# Side-chain swaps in a minibinder against CheW

The target is the chemotaxis protein CheW from Ruthenibacterium.

Target sequence: MDTNQNFAELTEKEGSELEGKYLTFWTDGQLFAIPIANVMQIVQMQEITEIPEFPMYAKGVIDLRGKMIPVMDLRLRLGKMEATYDAHTCIIVMNFNDANVGLIVDSVDEVAPIDEESVSPSPSIGSGVASQFLKGLAKNSRGVILLLSLDQVLGDNFYSAFA

Starting binder sequence: EELSEEEFEEVFSSGFLRKLFGLTEEEIKEAFKKAKESGEEEDEGEIFEMVEDFLKEVKVSRIDRVQARILALKYPKEFKELYKIYKKKKKQ

Co-folded model of the target and the binder:
């Protein structure tokens, strides 16, 4: 009996409350993930106040109970074709580097553990998403999960426009 | 690790909690009070089983299902107390 192996498996499954836990979501038929620690809430699409001269992916701001939250369209950020928003479209409100930002995605999927040891480096070919936007790739029983690099997705320009 | 009642309500408004659990605002406040008084740490495995059992019983949107899981992960003591009240009311 290998007590160290059982303890390690327990730690990975039941470790710190948020460590190793991810929110998965769909965009353009691909499954992405971000750490649960960065997720504040998930809201339905609502009216967005556009801000002139921002990049197309910086859709504008929403009013969330009196707080103005900038929102980014992930499809457009990744260089994909814009889609018509529907009933599944939602905004993931995140906190990253002490800033609140909304990320528009096609649909939310689930909260899932991702084994950090199973994360492979982002290949330059095969993911359909530029490697600069990914921290890496993971697999589960349903296929490949693309782990977003939030600092690359959000970038300094997006923060500067709203800071 | 202690979360103020104001922080919890800001992230997960009382309207969401009322809809999710079918509880009154008074019952939610009582759950928060009991969670704050609890000195015991929650078993993550037990909380995960509890939220999954809860989600099999309720019929809510996918967004609300995901938010319930986030609630359970981030605020396990509060989730457990809310679930206890929910189960008591369901027996009626």
């Amino acid at each position: 009996m290998d007590t160290n192996q059982n303890f390690a498996e327990l730690t990975e499954k039941e470790g710190s409350e948020l460590e190793g836990k991810y929110l998965t979501f769909w965009t353009d038929g691909q499954l992405f993930a971000i750490p649960i620690a960065n997720v504040m809430q998930i809201v339905q699409m609502q009216e967005i106040t556009e801000i002139p001269e921002f990049p197309m992916y910086a859709k504008g701001v929403i009013d969330l109970r009196g707080k103005m939250i900038p929102v980014m369209d992930l499809r457009l950020r990744l260089g994909k074709m814009e889609a018509t928003y529907d009933a599944h479209t939602c905004i993931i409100v995140m906190n990253f580097n002490d800033a609140n930002v909304g990320l528009i995605v096609d649909s939310v999927d689930e909260v899932a553990p991702i084994d950090e040891e199973s994360v492979s480096p982002s290949p330059s070919i095969g993911s359909g998403v530029a490697s600069q936007f990914l921290k890496g790739l993971a697999k589960n029983s349903r296929g490949v999960i693309l782990l977003l690099s939030l600092d690359q997705v959000l970038g300094d320009n997006f923060y500067s426009a709203f800071a | 690790e202690e979360l103020s009642e104001e922080e919890f309500e800001e992230v997960f408004s009382s309207g969401f909690l009322r809809k999710l659990f079918g509880l009154t605002e008074e019952e939610i406040k009582e759950a928060f009070k009991k969670a704050k008084e609890s000195g015991e740490e929650e078993d993550e495995g037990e909380i995960f089983e509890m939220v999954e059992d809860f989600l099999k019983e309720v019929k809510v949107s996918r967004i609300d299902r995901v938010q319930a899981r986030i609630l359970a992960l981030k605020y396990p003591k509060e989730f457990k107390e809310l679930y206890k009240i929910y189960k008591k009311k369901k027996k009626q």

Every structure and effect here comes from a computer prediction of the complex, with nothing measured in a lab.

## Helix 5 and its neighbours

Trial 1 applies E10D/Q67L/L73K to the starting design, the first template. Binder E10 contacts target R65 and K67, Q67 hydrogen-bonds to the backbone of target I42, and L73 grazes target E17, L18, K21 and V111. Predicted binding is greatly reduced. No reliable pose emerges, so although leucine cannot make a side-chain hydrogen bond, no single swap can be blamed.

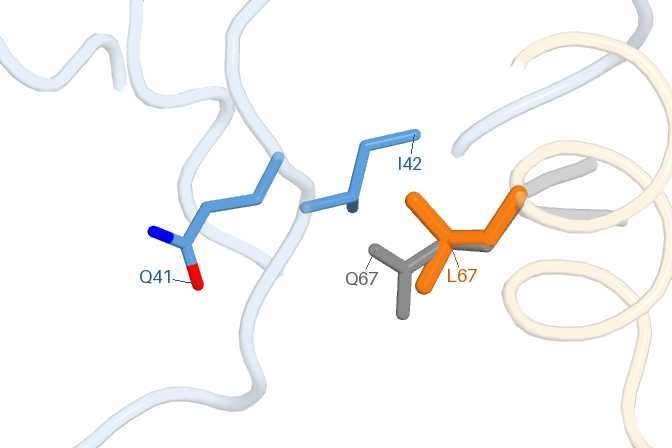
Q67L laid onto the template's pose beside target Q41 and I42, with the old side chain gray, the new one orange and target residues blue. Dashes in these pictures mark polar contacts in a single prediction; the text counts only contacts that most of the models share.

Trial 2 makes E44K in helix 4, where the glutamate lies against target E17. Predicted binding is essentially unchanged, and the template stays. Lysine rests on the same residue, suggesting that charge matters little here in this pose.

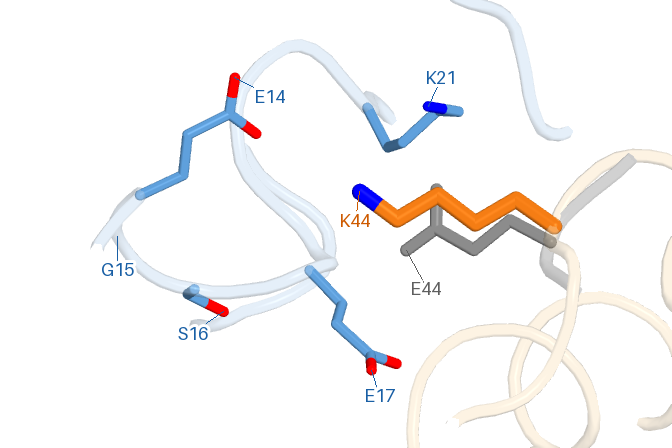
E44K near target E14, S16, E17 and K21.

Trial 3 combines E44K/L73N/K74R. Besides the contacts already described, binder K74 leans on target L18 and I36 and hydrogen-bonds to the V39 backbone. The variant comes out behind in the prediction, its placement uncertain. Since E44K alone is neutral, the helix 5 swaps are the likelier cause.

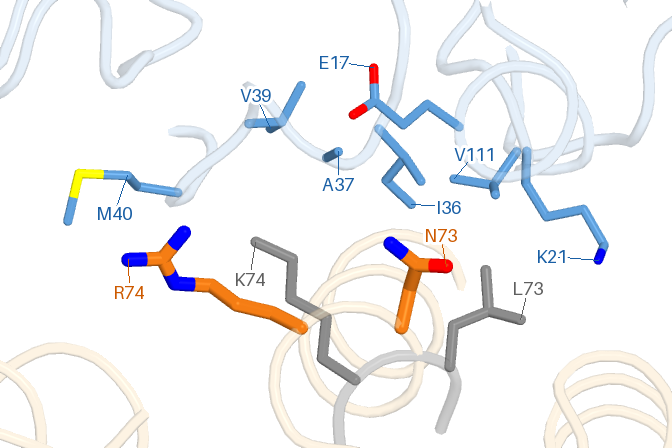
K74R and L73N near target K21, I36, A37, V39 and V111.

Trial 4 introduces E2P/V11I/K36M. Only V11, in helix 1, has a steady partner, target M40. The swaps are expected to enhance affinity and become the new template. None of the new residues holds a steady contact, but the pose shifts, adding hydrogen bonds from binder S13 to target R65 and from binder R62 to the target V108 backbone. The benefit appears indirect.

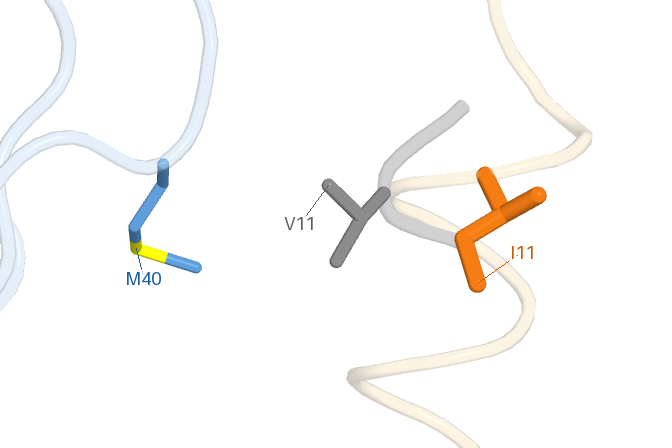
V11I beside target M40.

Trial 5 makes Q67Y/R69V/L73F in helix 5. Binder Q67 touches target Q41 and bonds to the I42 backbone, while R69 and L73 both skim target V111. This set falls far behind in the prediction. It yields no dependable pose, so crowding by the two aromatic rings is only a possibility.

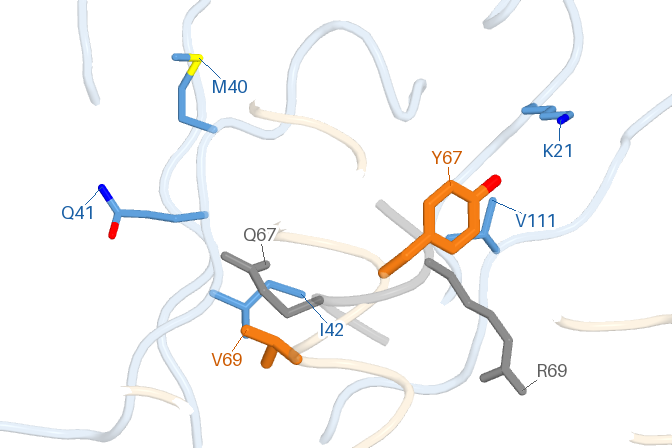
Q67Y and R69V near target Q41, I42 and V111.

Trial 6 tests K19R/F54L/Q67M. Binder Q67 has the same partners, and K19 and F54 have no steady ones. Predicted binding is improved, and all three swaps join the template. M67 lies on target Q41 and I42 without the hydrogen bond, while binder K74 gains a bond to the target A37 backbone. Flexible, nonpolar methionine plausibly fits this strand well. It is the only new residue in steady contact, though its effect is not isolated.

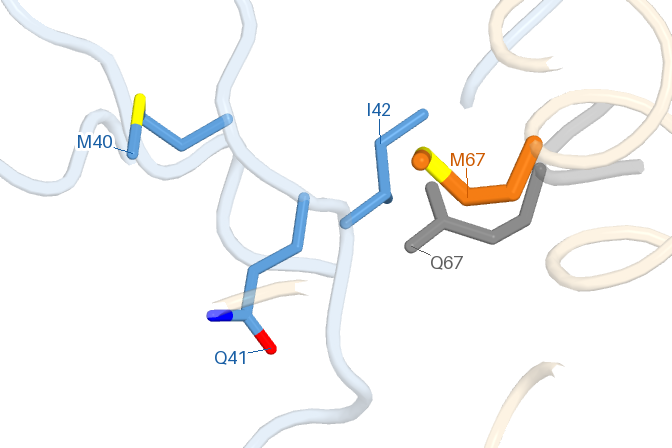
Q67M beside target M40, Q41 and I42.

Trial 7 brings I11L/E44D/I70R. Binder I11 has no stable contact, E44 now forms a salt bridge with target K21, and I70 sits on target V111. The combination is expected to reduce affinity sharply. No trustworthy pose results, but arginine's charge on a hydrophobic surface is a likely cost, and the shorter aspartate may miss target K21.

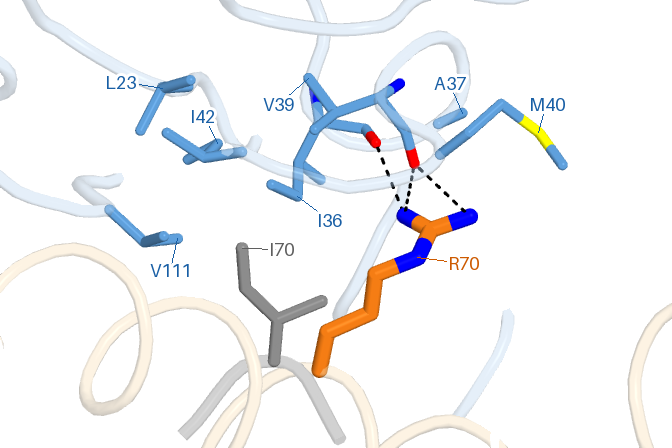
I70R among target L23, I36, I42 and V111.

Trial 8 makes E41V/I63W/L73T. Binder E41 is a loop residue without a steady partner, I63 rests on target I42 and Q44, and L73 on target K21 and I36. Predicted binding drops steeply, and the binder cannot be placed with confidence. Tryptophan may be too bulky for its site, or threonine too small and polar to replace leucine.

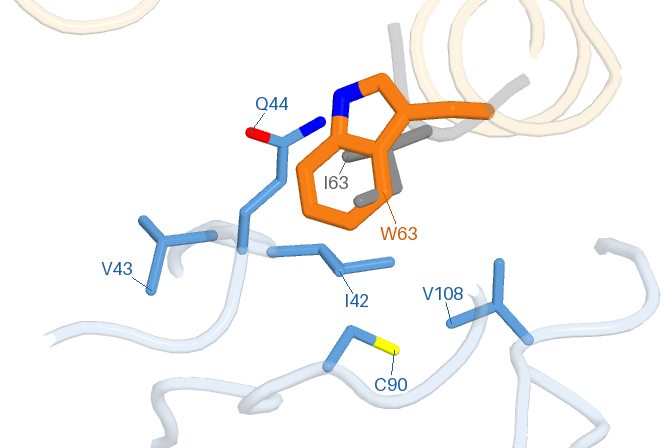
I63W near target I42, Q44, C90 and V108.

## Helices 1 and 4

Trial 9 tests E10D alone. Binder E10 touches target M40, hydrogen-bonds to Q41 and forms a salt bridge with R65. The prediction comes out about level, so the template keeps E10. Aspartate retains the Q41 bond and pairs with both target R65 and K67, suggesting that either acid serves about equally.

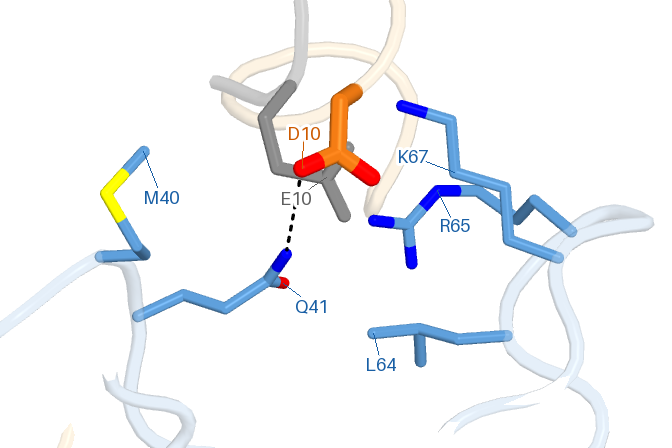
E10D near target M40, Q41, R65 and K67.

Trial 10 replaces the same glutamate, with the same contacts, through E10I. This swap comes out ahead in the prediction and is carried forward. Isoleucine settles against target M40 and N100. Binder S14 now hydrogen-bonds to target Q41, and binder S13 trades its bond for close contact with target L64 and R65. Nonpolar contact beside M40 seems worth more than the salt bridge, perhaps because Q41 still has a polar partner.

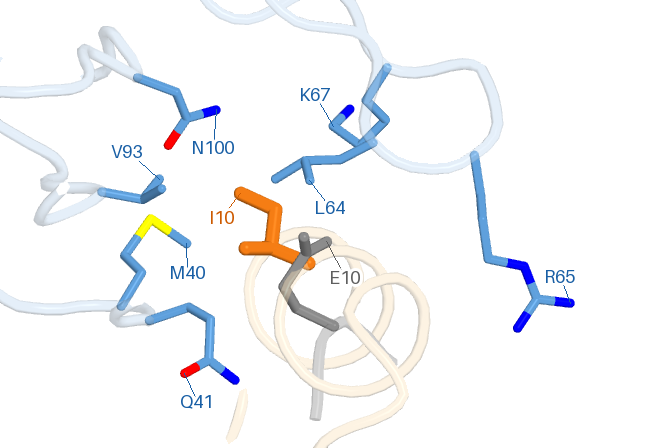
E10I near target M40, Q41, L64, R65 and N100.

Trial 11 applies I10D/F48E/V51A. Binder I10 touches target M40 and N100. In helix 4, F48 covers target F7, A8 and T11, and V51 also meets target F7. Predicted binding is much reduced. The binder adopts a different pose, with E48 bonded to target Q44 and no steady partner for D10 or A51. Stripping hydrophobic contact from two patches at once probably explains the loss.

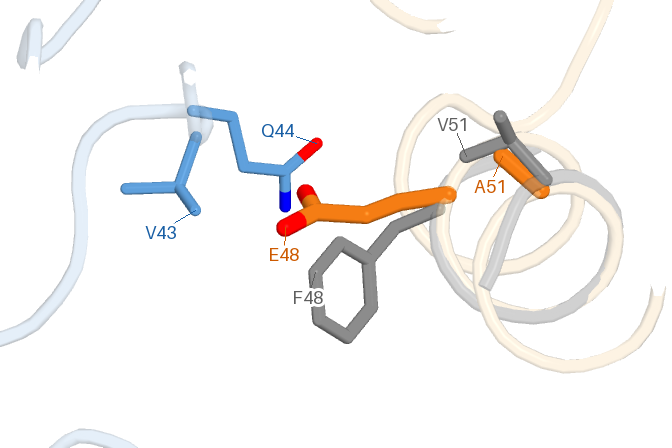
F48E and V51A near target V43 and Q44, with the old binder laid onto the new pose.

## Helix 5 and the target's N-terminus

Trial 12 makes R65N at the binder's own R65, which only brushes target M1 and D2. The swap is expected to reduce affinity greatly, and no reliable pose remains. Such light contacts do not explain so large an effect, although attraction to the acidic D2 or asparagine's weaker helix preference could contribute.

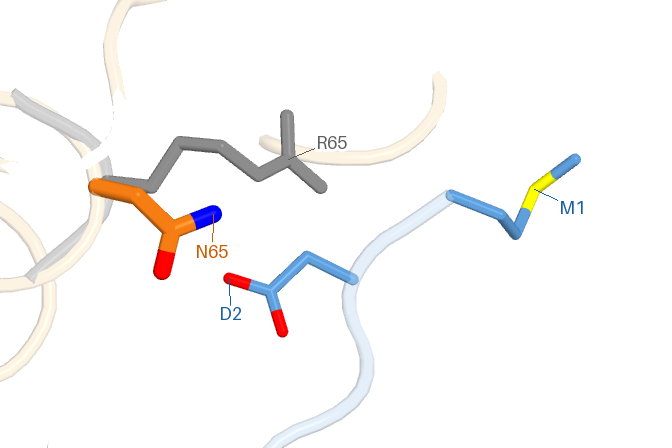
R65N laid onto the template's pose near target M1 and D2.

Trial 13 tests R69A. Binder R69 now forms a salt bridge with target D2, hydrogen-bonds to its backbone and lies against target N4 and F7. The variant comes out far behind in the prediction. In a different pose, alanine scarcely reaches target I42, which suggests that the arginine anchors the target's N-terminal segment.

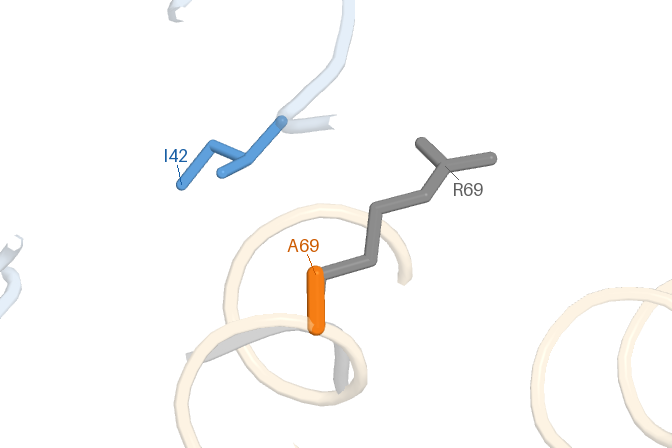
R69A near target I42, with the old binder laid onto the new pose.

Trial 14 combines E44D/V51P/L73E. Binder E44 contacts target T11, S16 and K21, V51 touches target F7, and L73 meets target F7 and I36. Predicted binding is strongly reduced, with no credible pose. Proline may disrupt helix 4, and glutamate probably suits its hydrophobic neighbours poorly, but the three effects cannot be separated.

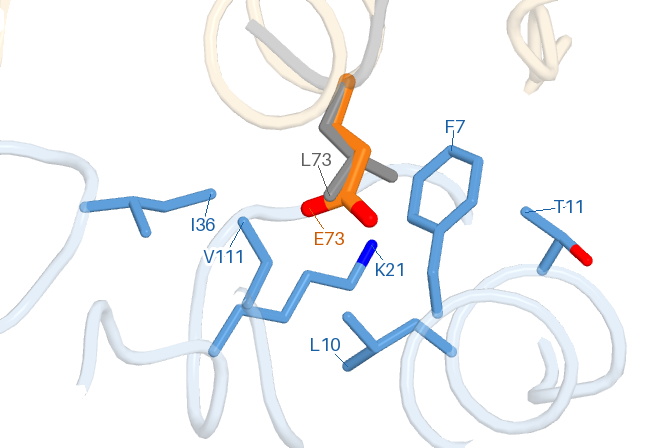
L73E laid onto the template's pose near target F7, K21, I36 and V111.

Trial 15 introduces E7D/R62K/R69Y. Binder E7 lies on target M40, R62 bonds to the target V108 backbone and pairs with D109, and R69 holds target D2, N4 and F7. A large loss of affinity is expected. Binder D7 gains a salt bridge with target K67, but K62 merely touches its old partners and Y69 rests on target V111. Binder I10 also leaves target M40. The lost arginine bonds are a likely cause.

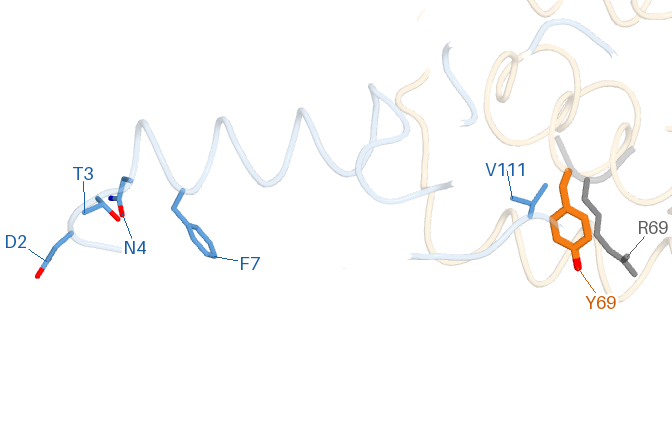
R69Y near target D2, N4, F7 and V111.

Trial 16 makes R69L, again at the arginine that engages target D2, N4 and F7. The prediction puts it far behind. The pose shifts, leucine lands on target I42, and binder F48 and E44 lose target F7 and T11, respectively. As with alanine, a nonpolar side chain apparently cannot replace arginine's reach and charge.

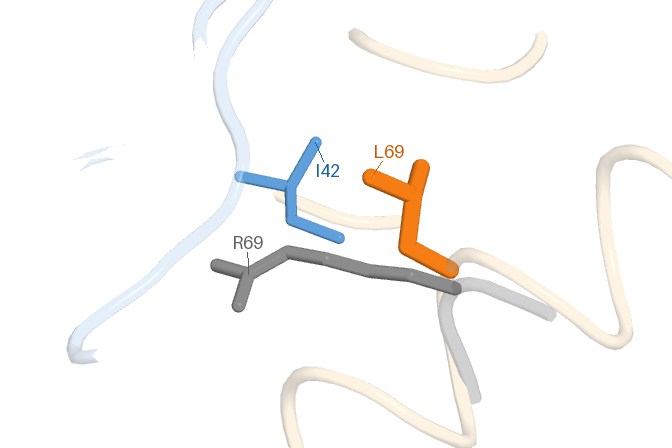
R69L near target I42, with the old binder laid onto the new pose.

## The whole interface

The best design is the template from trial 10, carrying E2P/E10I/V11I/K19R/K36M/F54L/Q67M. Its predicted binding is far better than that of the starting design, and its interface is modelled with confidence.

Final binder sequence: EPLSEEEFEIIFSSGFLRRLFGLTEEEIKEAFKKAMESGEEEDEGEIFEMVEDLLKEVKVSRIDRVMARILALKYPKEFKELYKIYKKKKKQ

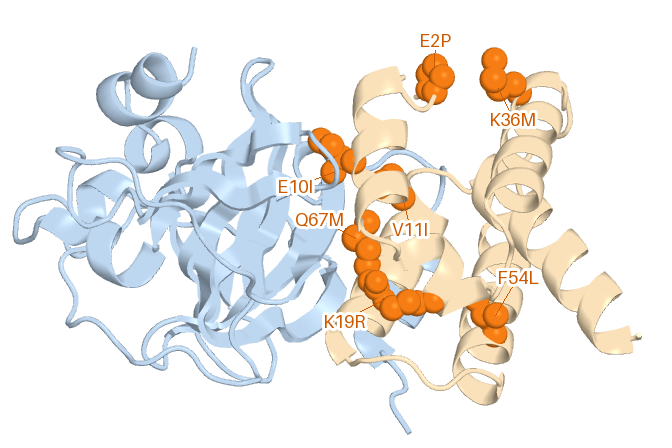
The final complex, with the target pale blue, the binder pale orange and side chains that differ from the start as orange spheres.

The predictions favor a helix 5 face of medium-sized nonpolar side chains, binder I63, V66, M67, I70 and L73, laid across target I36, I42, V108 and V111. They also favor isoleucine over an acid at binder position 10, beside target M40. Binder F48 and V51 appear to supply hydrophobic cover for target F7, though they are only tested in combination.

Around these patches, the predictions favor long charged side chains. Single swaps support arginine at binder positions 65 and 69, near target D2. With less direct support, binder R62 pairs with target D109, binder E44 with target K21, and binder K74 bonds to the backbone of target I36, A37 and V39.

The changes to avoid, by the same predictions, are replacing binder R65 or R69 and, on the evidence of combined swaps, polar or charged residues at 48, 70 and 73, large aromatics at 63 and 67, and alanine or proline at 51.